An arginine marks the end of a helix on this target's surface, and it gives the site its one strong positive charge. Around it the surface is mostly small or greasy: alanines and a tryptophan on the same helix, a leucine just past it, and more leucine, isoleucine and alanine on nearby strands. The target is a DUF952 domain-containing protein from Xanthomonadales, and the sequence shown may be one domain of it. The binder is a 74-residue minibinder made of helices.

Target sequence: MITSSGPRPAHIFHFADATQWAEQRLCGEYAPPGWEREGFIHCATAEQIPGVAQRHLQGRTNLLRLTLAAADLGDCLRYDWSEASGDWYPHVYSPIPVSAVCAAEIFLPEQGSVA

Starting binder sequence: SELSEKWMSILQILSKEDVTEKDIKEAEKGFEELVKLIIKQNKDPKKAKKLYEAHKSVFEDFKEQAKEKIKARQ

Backbone model:
């Protein structure tokens, strides 16, 4: 079987509202509001971050980039094809356990980087 | 919102690559003001306490990261 993606990275990234992250962290897991409508949480590989920031994050404030350990997401982590982007994107099919979050860093979408 | 803006400003101070001990003290003062906003905006004491604890937890993590940056410069 041939895929368009390379080896699956050990870490993937999710962009969370800093206030919602603070509120949900004490409950032991995190999911953005309304994630149930799609049934999964959007993530990105490191290489995909500039494109995600340009297409989806411009103008957003109060963002943290959460670094997730892929091994801690198990069968809930799947790579799905995006017709719009022509690439495979990591999606998490459950709330993200806080134990899977290795780091939380301010993200500045206009710069495409952490602070 | 006023709460979100204050919260982000605190985290931005602590996230500076050239963060200093003075910056940490400034962020601590900012966090005291954030707590006042949490209480003002959340009259239910149980909700206010949960919000304080959540923000405090993240604040302490960012402070530790800032201290590590200062230590690494020595």
């Amino acid at each position: 079987m041939i895929t368009s993606s390379g080896p699956r990275p050990a870490h993937i990234f999710h962009f969370a509202d800093a206030t919602q992250w603070a509120e949900q962290r004490l409950c032991g897991e995190y999911a953005p509001p309304g994630w149930e409508r799609e049934g999964f949480i959007h993530c990105a590989t490191a290489e995909q971050i500039p494109g995600v920031a340009q297409r989806h994050l411009q103008g957003r404030t109060n963002l943290l980039r959460l670094t997730l350990a892929a091994a801690d997401l198990g069968d809930c982590l799947r790579y799905d094809w995006s017709e719009a982007s022509g690439d495979w994107y990591p999606h998490v099919y459950s709330p993200i356990p806080v134990s899977a979050v290795c780091a939380a860093e301010i993200f500045l979408p206009e710069q495409g980087s952490v602070a | 919102s006023e709460l979100s803006e204050k919260w982000m400003s605190i985290l931005q101070i602590l996230s500076k690559e050239d963060v200093t001990e003075k910056d940490i003290k400034e962020a601590e003062k900012g966090f005291e003001e954030l707590v006042k906003l949490i209480i003002k905006q959340n009259k239910d004491p149980k909700k206010a306490k949960k919000l304080y604890e959540a923000h405090k937890s993240v604040f302490e993590d960012f402070k530790e990261q800032a201290k590590e940056k200062i230590k690494a410069r020595q």

The arginine is target Arg25. In the starting model, binder Asp61 forms a salt bridge with it, and binder Ser57 hydrogen-bonds to it, in part through its own backbone. Both sit on helix 3 of the binder, as do Leu51, Ala54, His55 and Val58, which lie against the target helix around Ala22, Glu23 and Leu26. Helix 1 supplies the rest: Trp7 rests on target Ala18, while Met8, Leu11 and Gln12 cover Ile106 on a strand. These residues recur every three or four positions, which is how a helix presents one face to a partner.

Structures and outcomes alike are computed here, not measured, so every verdict below is a prediction about a modelled interface. Each step changes the best design so far, called the parent, and is judged against it.

The first step is K67E, near the end of helix 3. The predicted effect of K67E on binding is null, and the parent stays as it is. Lys67 has no steady contact with the target, and neither does Glu67. Reversing a charge matters little, it seems, where no target residue is near enough to feel it strongly.

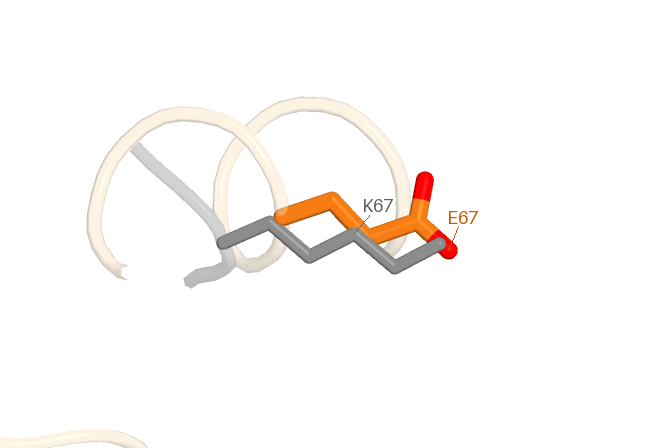
K67E on the binder, with the old side chain in gray and the new one in orange; no target residue, which would be blue, is close enough to be drawn. Here and below, any dashes link polar atoms that lie close in one sampled model; the text counts only contacts that most of the models share.

The next step is A54M, in the middle of the helix 3 face. The way I see it, A54M is a large predicted loss for binding, and it is not kept. In the parent, Ala54 sits snugly against target Ala22 and Leu26. The model of the variant is too uncertain to show where Met54 goes. A likely reason is size: methionine is much bulkier than alanine, and the space here may be tight.

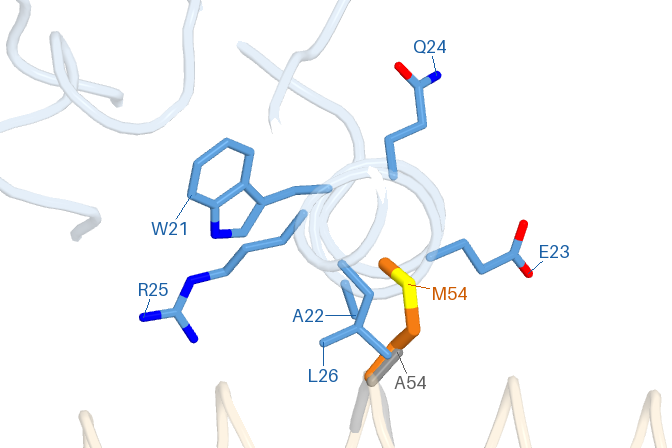
A54M laid onto the earlier design's pose, with target Ala22, Arg25 and Leu26 among the residues drawn.

M8L swaps one greasy side chain for another on helix 1. In the M8L variant, the predicted interaction with the target is weakened, so the parent is unchanged. Met8 lies against target Asn62 and Ile106, and no reliable placement of Leu8 is available for comparison. Both residues are hydrophobic, so greasiness alone does not explain the result. The branched shape of leucine may suit the spot less well than the flexible chain of methionine.

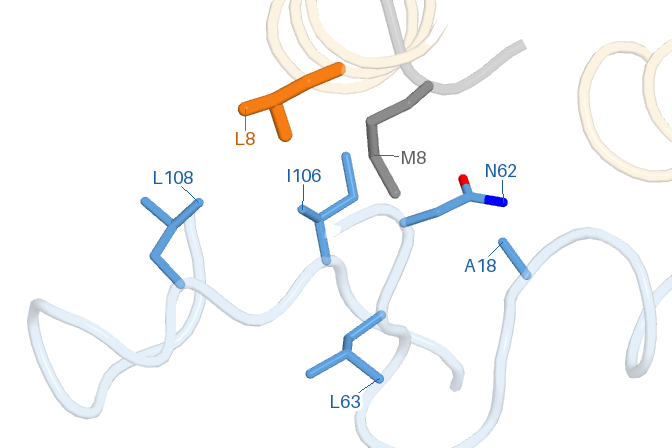
M8L beside target Asn62, Leu63 and Ile106.

L11N/Q65N places an asparagine on each of the two contacting helices. Put simply, L11N/Q65N is predicted to make this binder stick to the target much less tightly, and the pair is dropped. Leu11, on helix 1, packs against target Ile106; Gln65, on helix 3, only grazes Ala104. The variant's interface cannot be read with confidence. Putting a polar amide in place of leucine beside isoleucine is a plausible cause, but the two mutations are not separated here.

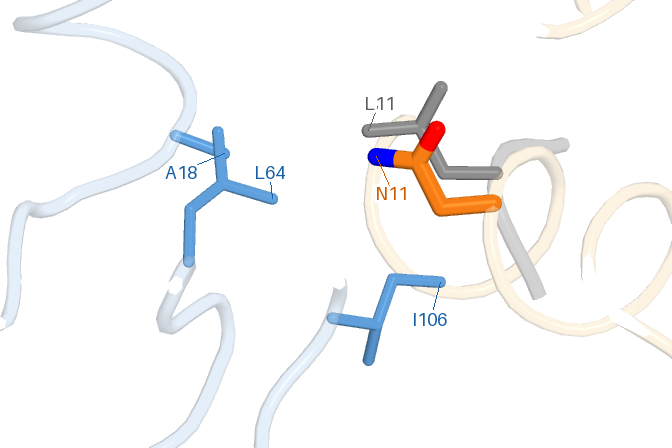
The L11N part of the double mutation, near target Ala18, Leu64 and Ile106.

F62S/Q65F moves a phenylalanine along helix 3, removing one at position 62 and adding one at 65. With F62S/Q65F introduced, the predicted affinity of the binder for the target falls, and the parent stands. Phe62 has light contact with target Leu64, Ala104 and Ile106, and Gln65 lightly touches Ala104. Neither new side chain has a dependable position in the model. The ring at 65 apparently does not make up for the one lost at 62, though which change does the harm is unresolved.

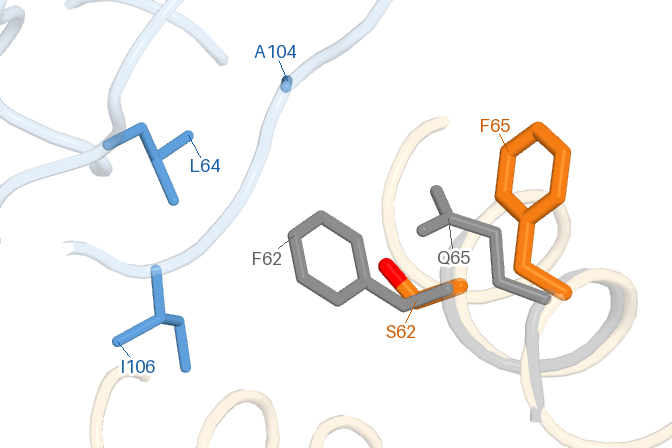
F62S and Q65F laid onto the earlier design's pose, with target Leu64, Ala104 and Ile106.

H55A trims a side chain on helix 3. The predicted effect of H55A on binding is unfavorable, and His55 remains in the parent. There it packs against target Ala22. The variant gives no trustworthy picture of Ala55, but alanine is far smaller than histidine and offers less surface to cover the target helix, which may account for the loss.

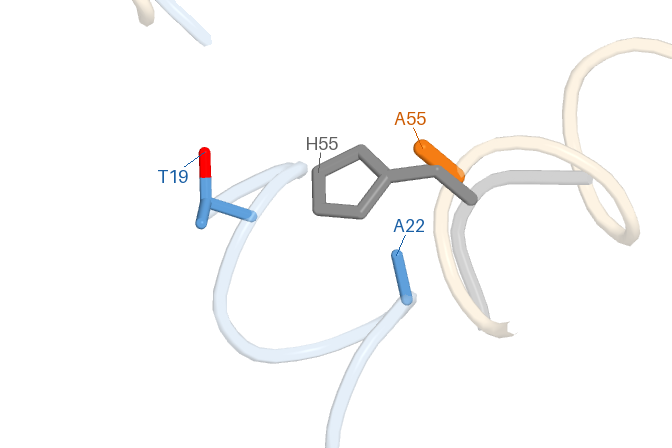
H55A facing target Thr19 and Ala22.

F62R returns to position 62, this time with a long, charged side chain. As I read it, F62R is a large predicted loss for binding, and it is not carried forward. Phe62 borders target Leu64, Ala104 and Ile106, a greasy patch on the strands. Where Arg62 would settle is unclear from the model. Burying a positive charge among such neighbors is costly, which fits the result.

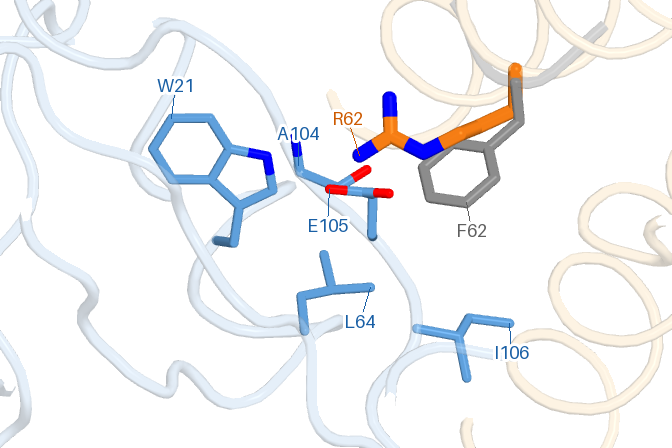
F62R laid onto the earlier design's pose, near target Leu64, Ala104 and Ile106.

H55D puts a negative charge where His55 sits. In the H55D variant, the interaction with the target is predicted to be greatly weakened, and the parent keeps its histidine. The old contact is again the packing on target Ala22; the new one cannot be assigned. Aspartate is both smaller than histidine and charged, a poor match for the methyl group of an alanine.

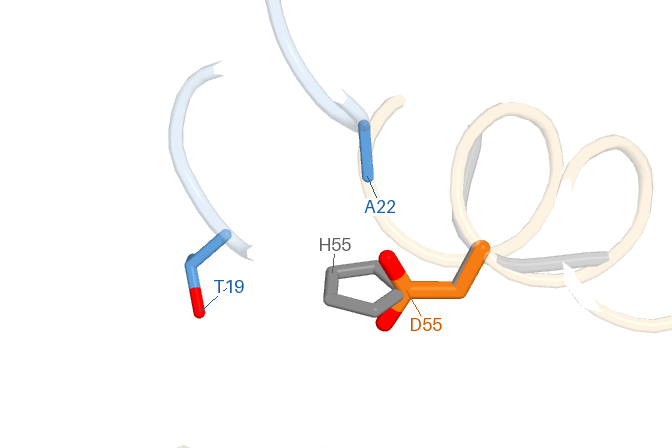
H55D laid onto the earlier design's pose, with target Thr19 and Ala22.

A54E tests a longer, acidic residue at position 54. Put simply, A54E is predicted to make this binder stick to the target less tightly, so Ala54 stays. That alanine lies against target Ala22 and Leu26, and the model does not settle on a position for Glu54. Target Arg25 is close by and might have been expected to welcome a negative charge, but any such benefit does not show. The added bulk is a reasonable suspect.

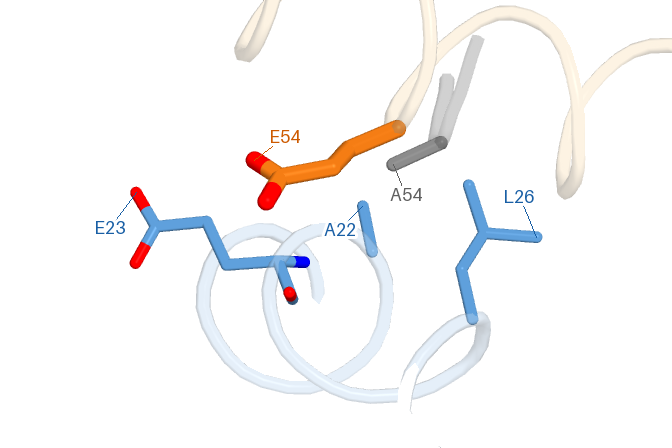
A54E beside target Ala22, Glu23 and Leu26.

L11A/S15K changes two neighboring turns of helix 1. With L11A/S15K introduced, the predicted affinity of the binder for the target falls, and neither mutation is retained. In the parent, Leu11 packs on target Ile106, while Ser15 makes only slight contact with Ile106 and Ala115. The variant's contacts are not resolved. Shortening leucine to alanine should leave Ile106 less well covered, but Lys15 may contribute too.

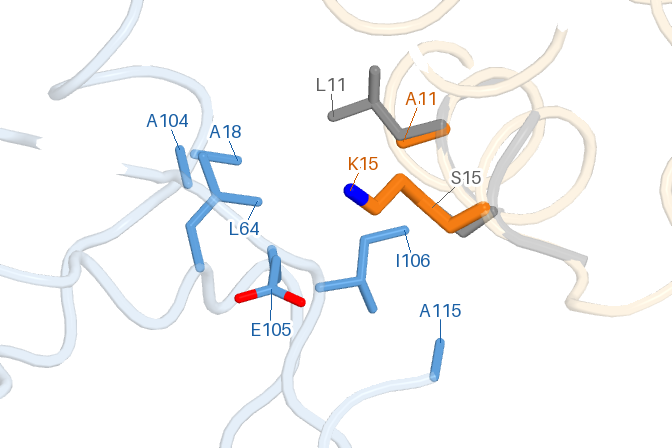
L11A and S15K laid onto the earlier design's pose, with target Ile106 and Ala115 among the residues drawn.

F62Y is the gentlest change yet at position 62, adding a single hydroxyl group to the ring. The predicted effect of F62Y on binding is unfavorable, and the parent keeps Phe62. The original ring lightly meets target Leu64, Ala104 and Ile106; the tyrosine has no clear placement. Since the aromatic ring is preserved, the extra polar group, in a largely greasy setting, is the likely difficulty.

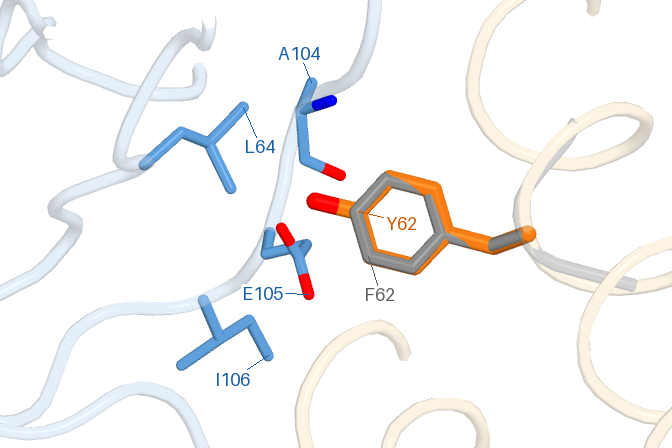
F62Y laid onto the earlier design's pose, near target Leu64, Ala104 and Ile106.

S15W/A54F adds a large aromatic residue to each contacting helix. To my eye, S15W/A54F is a large predicted loss for binding, and the parent is left alone. Ser15 has only marginal contact with target Ile106 and Ala115, whereas Ala54 packs on Ala22 and Leu26. Neither aromatic side chain can be located with confidence. Crowding would explain the outcome, but the pair does not reveal which helix suffers.

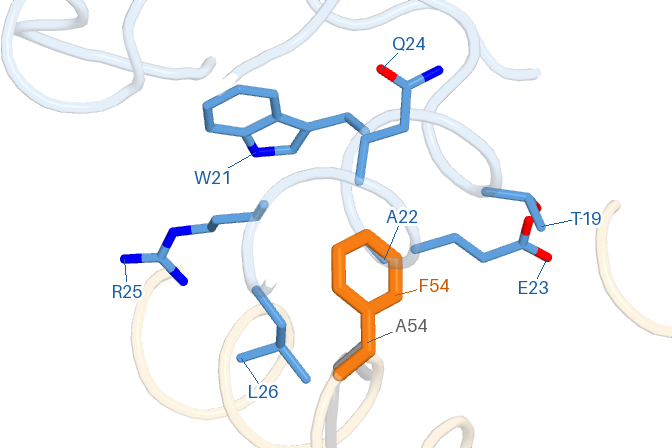
The A54F part of the double mutation, laid onto the earlier design's pose, with target Trp21, Ala22 and Leu26 among the residues drawn.

H55F replaces the histidine on helix 3 with a phenylalanine. In the H55F variant, the interaction with the target is predicted to be strengthened, and this design becomes the new parent. His55 packs on target Ala22 alone; Phe55 covers both Ala22 and Thr19. Elsewhere, binder Ser4 gains a hydrogen bond to Thr19, and binder Val58 now packs on Trp21. A larger, less polar ring probably suits this surface better than histidine, just as alanine and aspartate suit it worse.

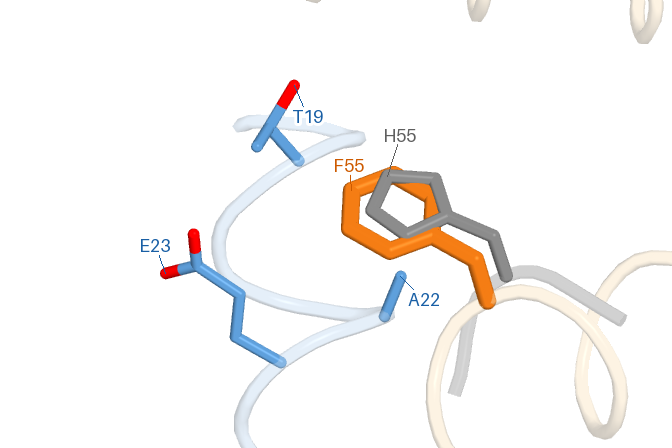
H55F over target Thr19, Ala22 and Glu23.

F62V, tried on the Phe55 parent, exchanges the ring at position 62 for a small branched side chain. Put simply, F62V is predicted to make this binder stick to the target much less tightly, and Phe62 is kept. In this parent it packs on target Ala104. The contacts of Val62 are too uncertain to describe. Valine is greasy but much smaller, so it likely fills the space less completely.

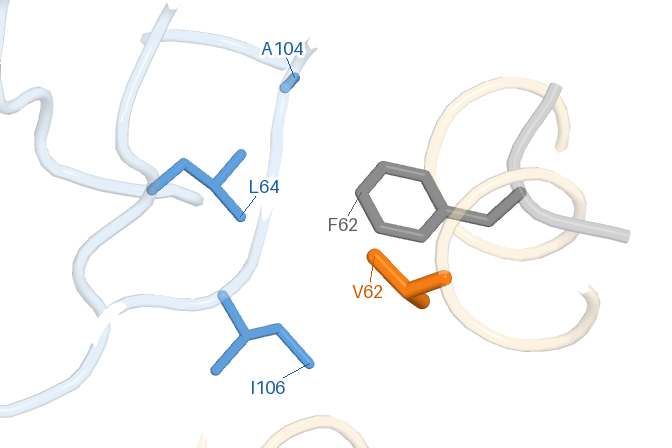
F62V near target Leu64, Ala104 and Ile106.

S4A/S15D alters two serines on helix 1. With S4A/S15D introduced, the predicted affinity of the binder for the target falls sharply, and the parent remains as it was. Ser4 hydrogen-bonds to target Thr19, a bond the alanine side chain cannot make. Ser15 merely skims Ile106 and Ala115, where a charged aspartate has little to gain. The variant's own contacts are unclear, and the two effects cannot be told apart.

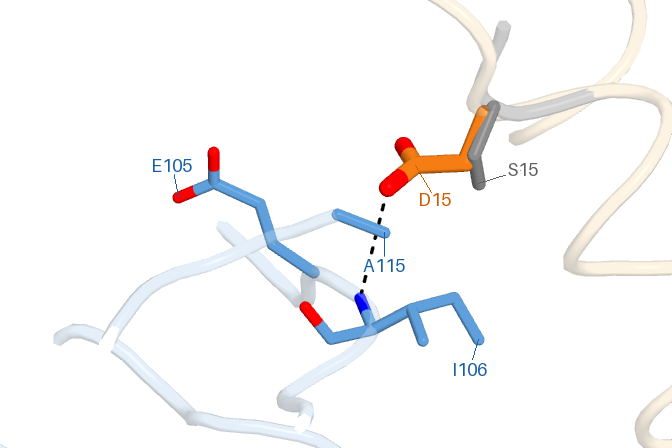
The S15D part of the double mutation, near target Glu105, Ile106 and Ala115.

Q12L/K67E combines a greasy replacement on helix 1 with the charge reversal near the end of helix 3. The predicted effect of Q12L/K67E on binding is favorable, and both mutations enter the parent. Gln12 and Leu12 each pack on target Ile106, while position 67 still has no steady contact. One interaction disappears, the hydrogen bond from binder Ser57 to Arg25. K67E alone was neutral on the starting design, so Q12L is the likelier source of the gain: leucine is a more natural partner for isoleucine than a polar amide.

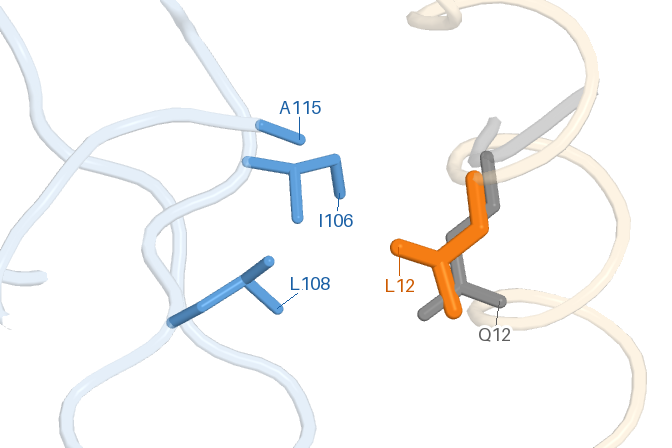
The Q12L part of the double mutation, beside target Ile106, Leu108 and Ala115.

S4I/A54I brings a branched, greasy residue to each contacting helix. On my reading, S4I/A54I is a large predicted loss for binding, and it goes no further. Ser4 gives up its hydrogen bond to target Thr19, and Ile4 packs on Asn62 instead. Ala54 packs on Leu26 in this parent; Ile54 turns to Ala22 and Glu23. Ser57 gains a backbone hydrogen bond to Arg25, but Trp7 loses its hydrogen bond to the backbone of Ala18 and its packing on Ala18 and Ala22. The new side chains perhaps disturb how the helices sit, though their separate shares are unknown.

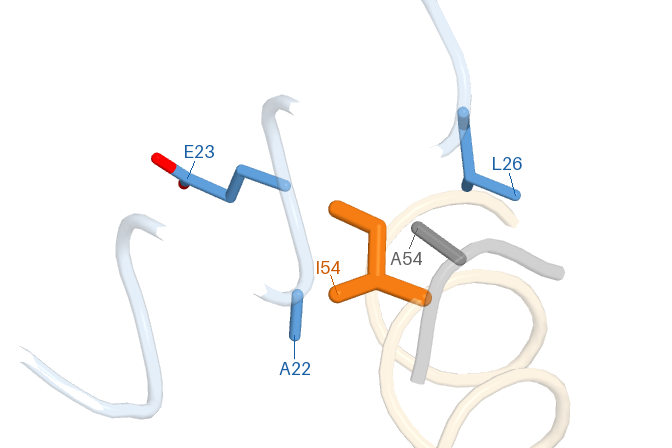
The A54I part of the double mutation, with target Ala22, Glu23 and Leu26.

A54G goes the other way, stripping position 54 of its side chain. In the A54G variant, the interaction with the target is predicted to be greatly strengthened, and glycine joins the parent. Ala54 packs on target Leu26, while Gly54 only brushes Ala22, Arg25 and Leu26. Nearby, Ser57 now packs on Leu26 and Phe62 on Ala104, although Phe55 loses its contact with Thr19. Less bulk at 54 may let the rest of the helix settle closer to the target, in keeping with the poor showing of every larger residue tried there.

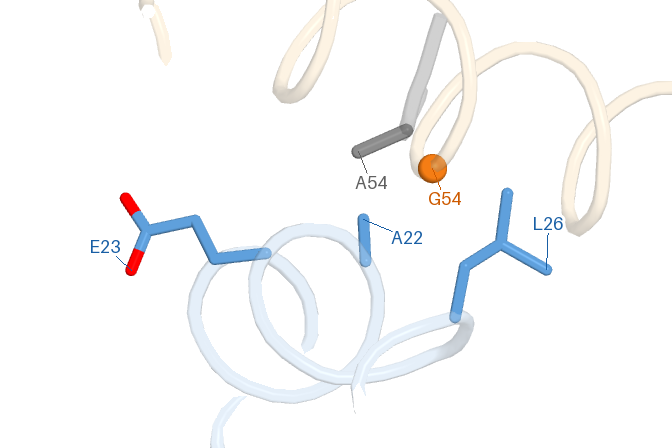
A54G beside target Ala22, Glu23 and Leu26.

W7Q removes the tryptophan of helix 1. Put simply, W7Q is predicted to make this binder stick to the target less tightly, and Trp7 stays in the parent. Its side chain hydrogen-bonds to the backbone of target Ala18 and packs on Ala18, Thr19 and Ala22; Gln7 keeps only the packing on Ala18. Phe55, Ser57 and Phe62 pick up contacts with Thr19, Arg25 and Ile106, but Ser4 loses its bond to Thr19, and Val58 its packing on Trp21 and Arg25. Glutamine can form hydrogen bonds, yet it lacks the broad aromatic surface, which is probably what is missed.

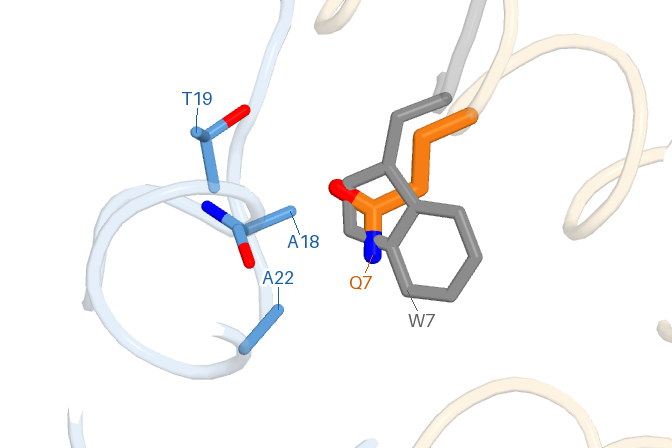
W7Q facing target Ala18, Thr19 and Ala22.

The best design overall is therefore the one reached with A54G. It carries Q12L, A54G, H55F and K67E, and is predicted to bind far better than the starting design.

Final binder sequence: SELSEKWMSILLILSKEDVTEKDIKEAEKGFEELVKLIIKQNKDPKKAKKLYEGFKSVFEDFKEQAEEKIKARQ

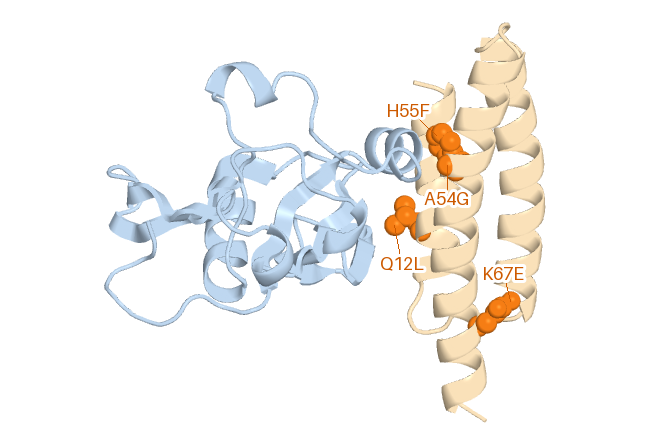
The whole final complex, with the target in pale blue, the binder in pale orange, and the side chains that differ from the start as orange spheres.

What does this target want from a binder? The predictions favor two helices laid side by side, with large greasy residues wherever there is room and almost nothing where there is not. Against the target helix, they favor tryptophan at binder position 7, over Ala18, Thr19 and Ala22, and phenylalanine at 55, where alanine, aspartate and the original histidine all fare worse. Between those contacts and Arg25, position 54 calls for the smallest residue of all. Glycine is favored over alanine, and methionine and glutamate each do worse than alanine; phenylalanine and isoleucine also appear only in losing designs, though always with a second mutation.

Against the strands, the predictions favor an unadorned phenylalanine at 62, near Ala104 and Ile106. Tyrosine, valine and arginine each lose ground there, and serine does so alongside another change. Methionine is preferred to leucine at 8. Leucine looks right at 11 and probably at 12, both over Ile106, although the evidence at each comes from paired mutations.

Some positions stay open. Replacing Ser4 coincides with large losses, which fits a useful hydrogen bond to Thr19 but does not prove one. Lysine, tryptophan and aspartate at 15 all appear in losing pairs, so serine is the cautious choice. Position 65 is likewise untested on its own, and position 67 seems free to vary. Asp61 keeps its salt bridge with Arg25 in the final model, and an acidic residue is the natural partner for that charge, but no step replaces it. The things to avoid are bulk at 54, charge or extra polarity at 62, and a small or acidic residue at 55. Whether any of these designs truly binds remains a question for experiment.